The binder covers one face of the β-sheet of small ribosomal subunit protein bS6 from unclassified Candidatus Omnitrophota, along with a neighbouring helix and loop. Its strand pairs with the sheet's edge, and its third helix lies across the face.

Target: MRNYEGTFIINADLSTEITKGVVTQIQELITKNGGRVDRIQEWGKKRLAYKINKRQEGNYVIMNFQMESSQSKKLDQGLKLNDNLMRFLLVNKDAL

Starting binder: MRELTPEERARVLEYLEEFAELLAYAKRNGFLDDGSLRMSEAQADRGAEIMRRFAEVMGRANGEEPPTDPSSLRIMMLVLLDDIPALKKRYQQ

Predicted complex (target, then binder):
Amino acid sequence: MRNYEGTFIINADLSTEITKGVVTQIQELITKNGGRVDRIQEWGKKRLAYKINKRQEGNYVIMNFQMESSQSKKLDQGLKLNDNLMRFLLVNKDAL
Amino acid sequence: MRELTPEERARVLEYLEEFAELLAYAKRNGFLDDGSLRMSEAQADRGAEIMRRFAEVMGRANGEEPPTDPSSLRIMMLVLLDDIPALKKRYQQ
């Protein structure tokens, strides 16, 4: 088991209800791959305070979770199938 | 509104090059694919530091306070993943 921090950008045009559905789908995919979600931080629609790119808004979610590192590629592939998830970053925190 | 001095342009280009090198490394090792990115914490910290320096220059030029917290900087990395070639082109001229 390794400690991960996931950063997820969800489509900003979704209703609150659908957005929470996407958050739940991410949690379920992590647990399906043998992981455990420790913390979820929903930042909501946030502006990143600079007008240098076209993506000033998104629904931003940060998750801290545990999972076997051998499963991170499978999790990555499952996340790509979600049409409402625009981008994501998986950070392995146990690499010191 | 966005007025960069020649020195600021050179710095921005340097930071964009550094980030591009980080992404090229990730791509060669199968850690970057189709808008997804996997990193060790050390790599994420390196990327966040590059984004902090970039944001400092851009925030000053835009009259805005740049983000300094790690979570905002990691989000900024994700937002800019596909924009590096266009940004480099913008500031080379």

All structures and outcomes are computed rather than measured, with changes in binding reflecting how a model rates each predicted interface. Each mutant is built on and compared with the working design, initially the starting binder.

## Mutant 1

Binder loop residue E65 only grazes target A49. What does E65P do?

Result: Predicted affinity decreases. P65 makes no lasting contact, while binder R90 gains a hydrogen bond to target I52's backbone. These contacts do not explain the decline.

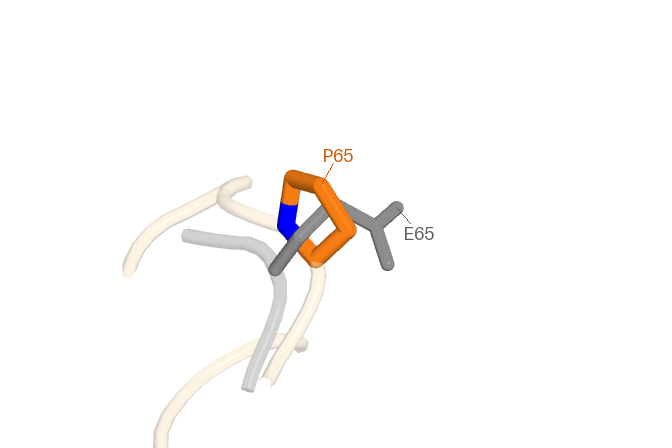
E65P, with the old side chain gray and the new orange; target residues, blue in other close-ups, are too distant to draw. Dashes in these pictures mark polar contacts in a single prediction; the text goes by what most predictions agree on, which may be fewer bonds.

## Mutant 2

Binder strand residue R38 rests on target L90, E41 in helix 2 salt-bridges target K93, and M76 in helix 3 touches target Y50. How does R38K+E41K+M76I fare?

Result: It ranks worse. I76 still meets Y50, but K38 scarcely reaches L90 and K41 loses the salt bridge. Placing lysine beside K93 may contribute, though no replacement is isolated.

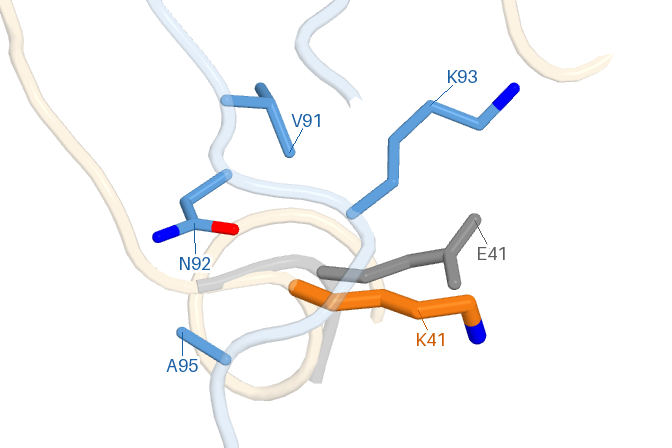
E41K near target V91, N92 and K93.

## Mutant 3

Binder loop residue D33 salt-bridges target K80; R2 near the N-terminus and F54 in helix 2 lack steady target contacts. What follows from R2K+D33N+F54P?

Result: The combination is predicted to be severely damaging. N33 trades the salt bridge for a backbone hydrogen bond to K80. Proline may also distort helix 2, but the effects cannot be separated.

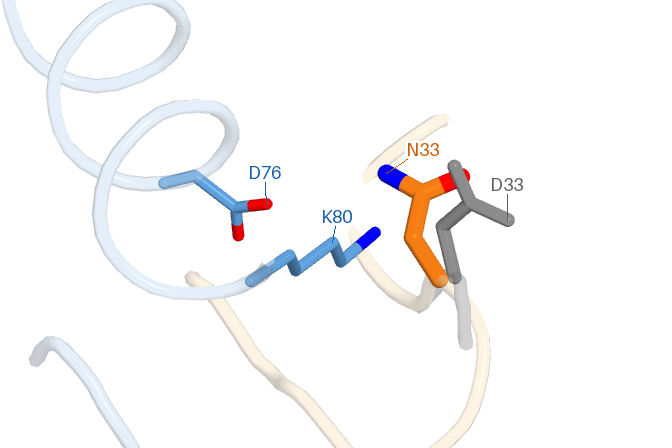
D33N beside target D76 and K80.

## Mutant 4

Binder strand residue M39 lies against target L89 and pairs with the backbone of target L90 and N92. In helix 3, M76 contacts target Y50 and M77 brushes L89. How does M39I+M76I+M77K rank?

Result: Far worse. The binder cannot be placed reliably, so contacts offer no explanation. A charge near hydrophobic L89 is one possible cause.

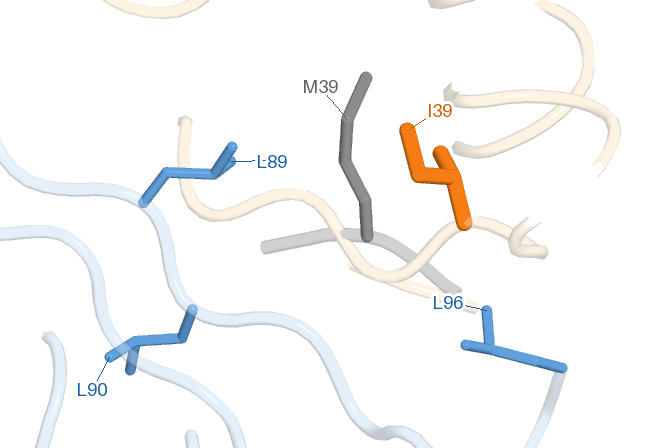
M39I with target L89, L90 and L96.

## Mutant 5

Binder M76 leans on the ring of target Y50. What happens with M76Q alone?

Result: Predicted affinity decreases sharply, and the modelled binding arrangement is uncertain. Glutamine is similar in size but polar, suggesting that this contact needs a hydrophobic side chain.

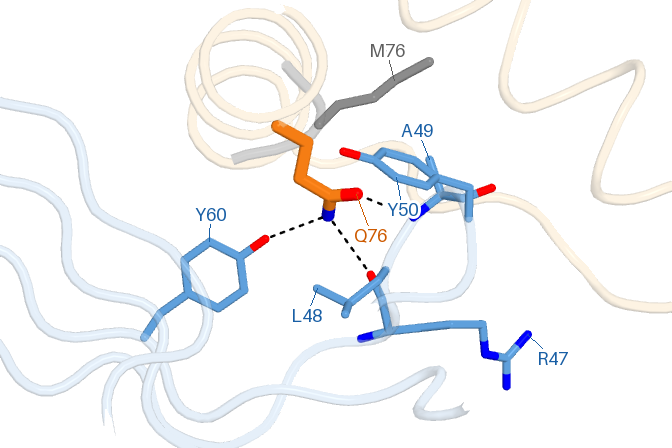
M76Q near target L48, Y50 and Y60.

## Mutant 6

S40, ending the binder strand, lightly touches target V91, N92 and A95. Does S40T change the ranking?

Result: It is predicted to be tolerated, ranking about the same, and is not kept. T40 reaches target A95 and L96, terminal residues that probably offer little anchorage.

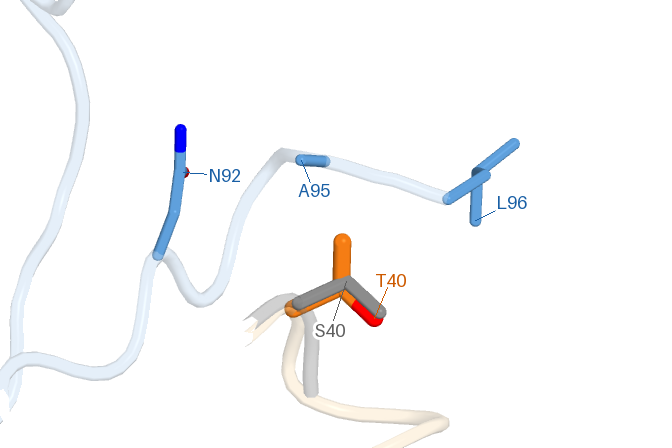
S40T beside target N92, A95 and L96.

## Mutant 7

Binder strand residue R38 lies against target L90. What is the effect of R38L?

Result: It is expected to reduce affinity. Leucine retains the L90 contact, so arginine's reach or charged tip may matter, with acidic target D76 nearby.

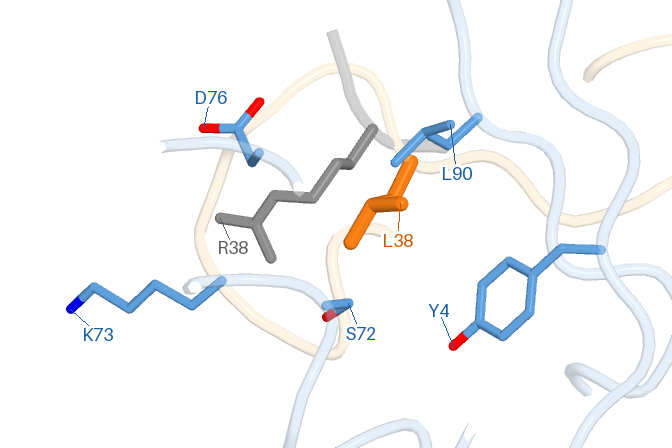
R38L among target S72, K73, D76 and L90.

## Mutant 8

Binder loop residue D33 pairs its charge with target K80. How does D33S compare?

Result: Predicted affinity increases, and D33S joins the working design. S33 hydrogen-bonds to K80. An exposed salt bridge can be worth little, and a smaller polar group may fit this loop more easily.

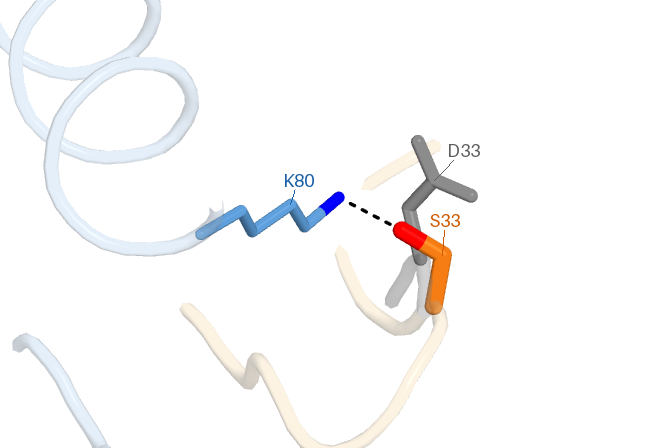
D33S next to target K80.

## Mutant 9

Binder R38 now salt-bridges target D76. In helix 3, I75 contacts target W43 and Y60, while V79 touches target L48 and Q56 and hydrogen-bonds through its backbone to target R87. What does R38E+I75F+V79A do?

Result: It ranks far worse. E38 loses the salt bridge and A79 keeps only L48, although F75 adds target T7 and I62. Repulsion from D76, lost packing or crowding could each contribute.

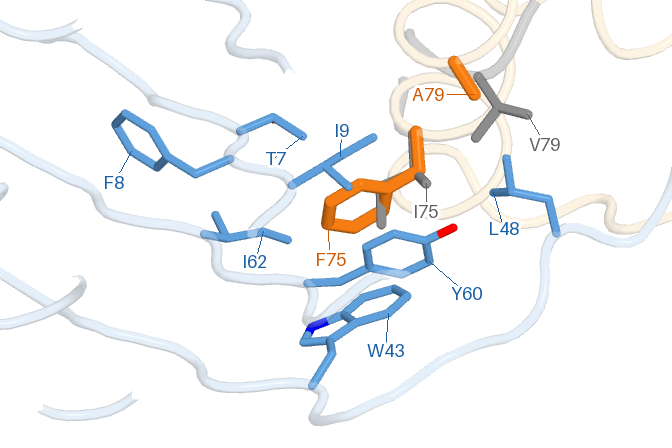
I75F+V79A against target W43, L48, Y60 and I62.

## Mutant 10

Binder S40 grazes target A95, M58 in helix 2 touches target I52, and V79 meets target L48 and Q56. Where does S40T+M58E+V79I rank?

Result: It ranks better, and all three replacements carry forward. T40 settles against A95, while E58 and I79 keep their predecessors' partners. S40T alone is neutral earlier, hinting at fuller packing by I79 or E58's charge near a lysine-rich target loop; neither is isolated.

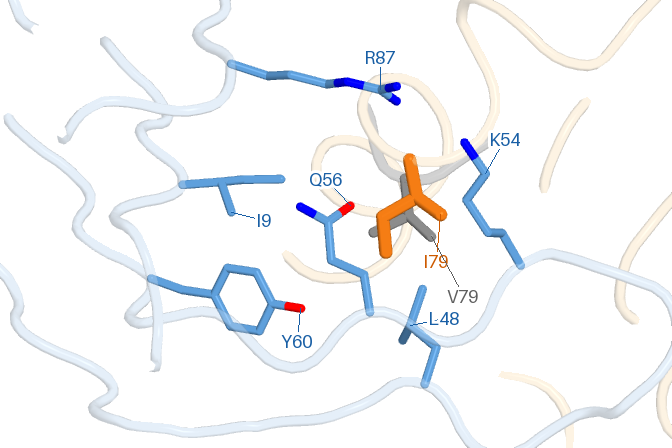
V79I among target L48, Q56, Y60 and R87.

## Mutant 11

L78 in binder helix 3 nestles among target T7, I9, R87, F88 and L89. What is expected of L78T?

Result: Predicted affinity decreases greatly. T78 retains only R87 and L89, and binder G35 loses its backbone bond to F88. The smaller, polar threonine probably underfills this largely hydrophobic site.

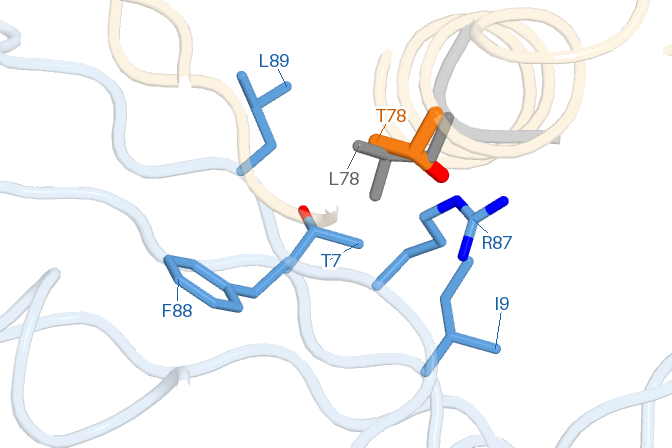
L78T with target T7, I9, R87, F88 and L89.

## Mutant 12

Binder M39 contacts target L89, E65 has no stable partner, and D83 in helix 3 skims target K54. How does M39L+E65P+D83L fare?

Result: Predicted affinity is essentially unchanged, and the working design stays. L39 preserves the strand contacts; L83 meets target Y50 as binder M76 leaves it. Gains and losses may cancel.

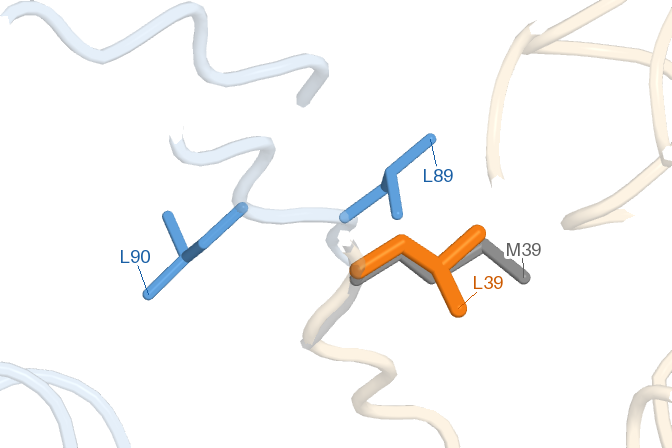
M39L beside target L89 and L90.

## Mutant 13

Binder M39 both rests on target L89 and joins the backbone pairing. What about M39L alone?

Result: It is predicted to be tolerated, with no clear gain, and is not adopted. Both interactions persist, suggesting that leucine supplies comparable hydrophobic surface.

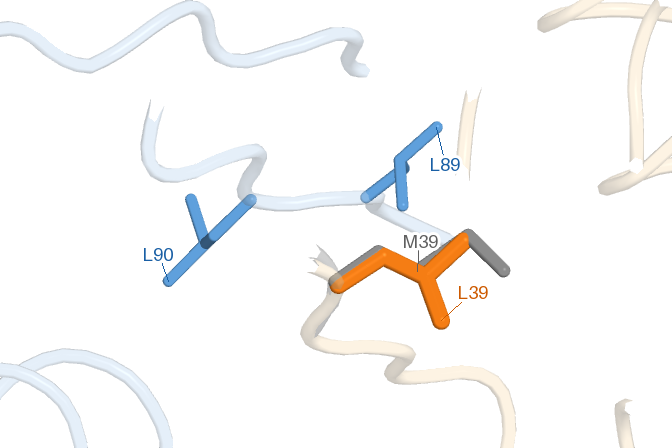
M39L alone, near target L89 and L90.

## Mutant 14

Binder L78 spans the target's sheet from T7 and I9 to R87, F88 and L89. Does L78I, a change of shape alone, matter?

Result: It is predicted to be damaging. I78 loses F88 but keeps the rest. Like threonine, isoleucine branches close to the backbone, which may fit poorly here; its hydrophobicity probably limits the penalty.

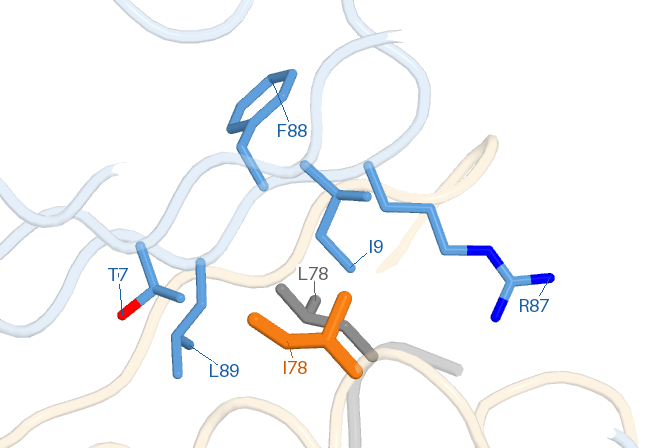
L78I amid target T7, I9, R87, F88 and L89.

## Mutant 15

E41, opening binder helix 2, lies against target V91 and K93 and shares a backbone bond with target N92. What does E41D do?

Result: It is expected to reduce affinity substantially. D41 keeps the backbone bond and forms a salt bridge with K93, but loses V91. Glutamate's longer reach seems to matter more than charge pairing.

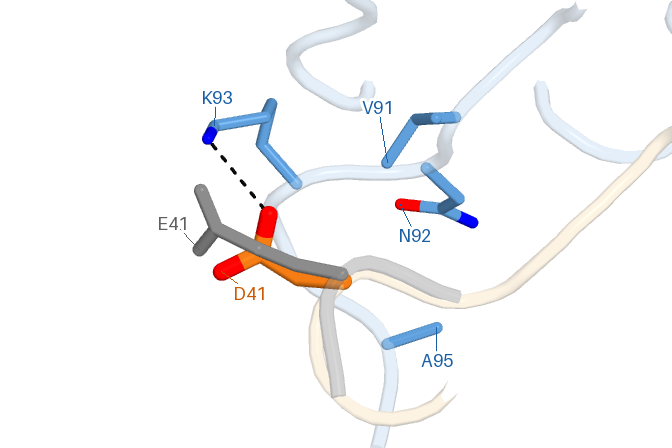
E41D by target V91, N92 and K93.

## Mutant 16

The binder's N-terminal M1 has no persistent target contact. How does M1F rank?

Result: About the same, and it is not retained. F1 also finds no steady partner, probably being too far from the interface.

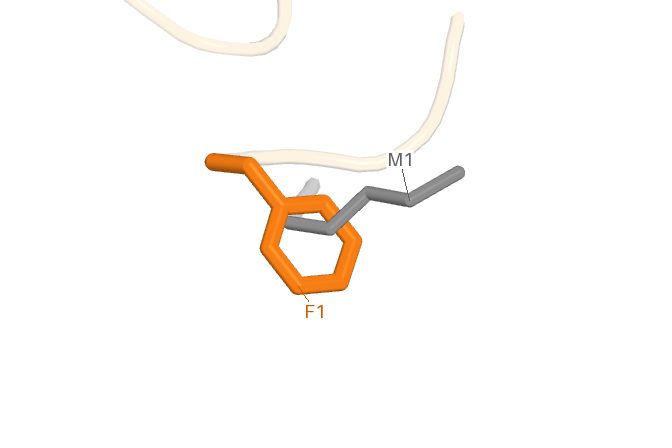
M1F, with the old binder overlaid on the new pose and no target residue close enough to draw.

## What the predictions favor

The best design is mutant 10, carrying D33S+S40T+M58E+V79I. It ranks far better than the start, with a confidently predicted interface.

Final binder: MRELTPEERARVLEYLEEFAELLAYAKRNGFLSDGSLRMTEAQADRGAEIMRRFAEVEGRANGEEPPTDPSSLRIMMLILLDDIPALKKRYQQ

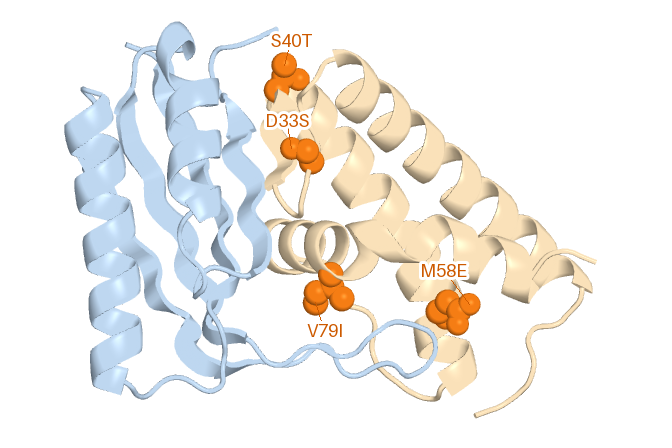
The final complex, target pale blue and binder pale orange, with side chains changed from the start as orange spheres.

The predictions favor backbone pairing of binder G35, L37, M39 and E41 with target F88, L90 and N92. Along this stretch, they prefer arginine at 38 near target D76, methionine or leucine at 39 over target L89, and glutamate at 41 reaching target V91. Serine at binder 33 suits target K80.

On binder helix 3, they favor hydrophobic side chains: leucine at 78 on the sheet, methionine at 76 against target Y50 and, less certainly, isoleucines at 75 and 79 against target W43 and L48. Binder R74 and D82 flank these with salt bridges to target E5 and R87, though neither is varied.

The predictions argue against glutamine at binder 76, branching near the backbone at 78, a shorter side chain at 41 and leucine at 38. Proline in helix 2 and lysine at 77 are also suspect, but appear only in combinations.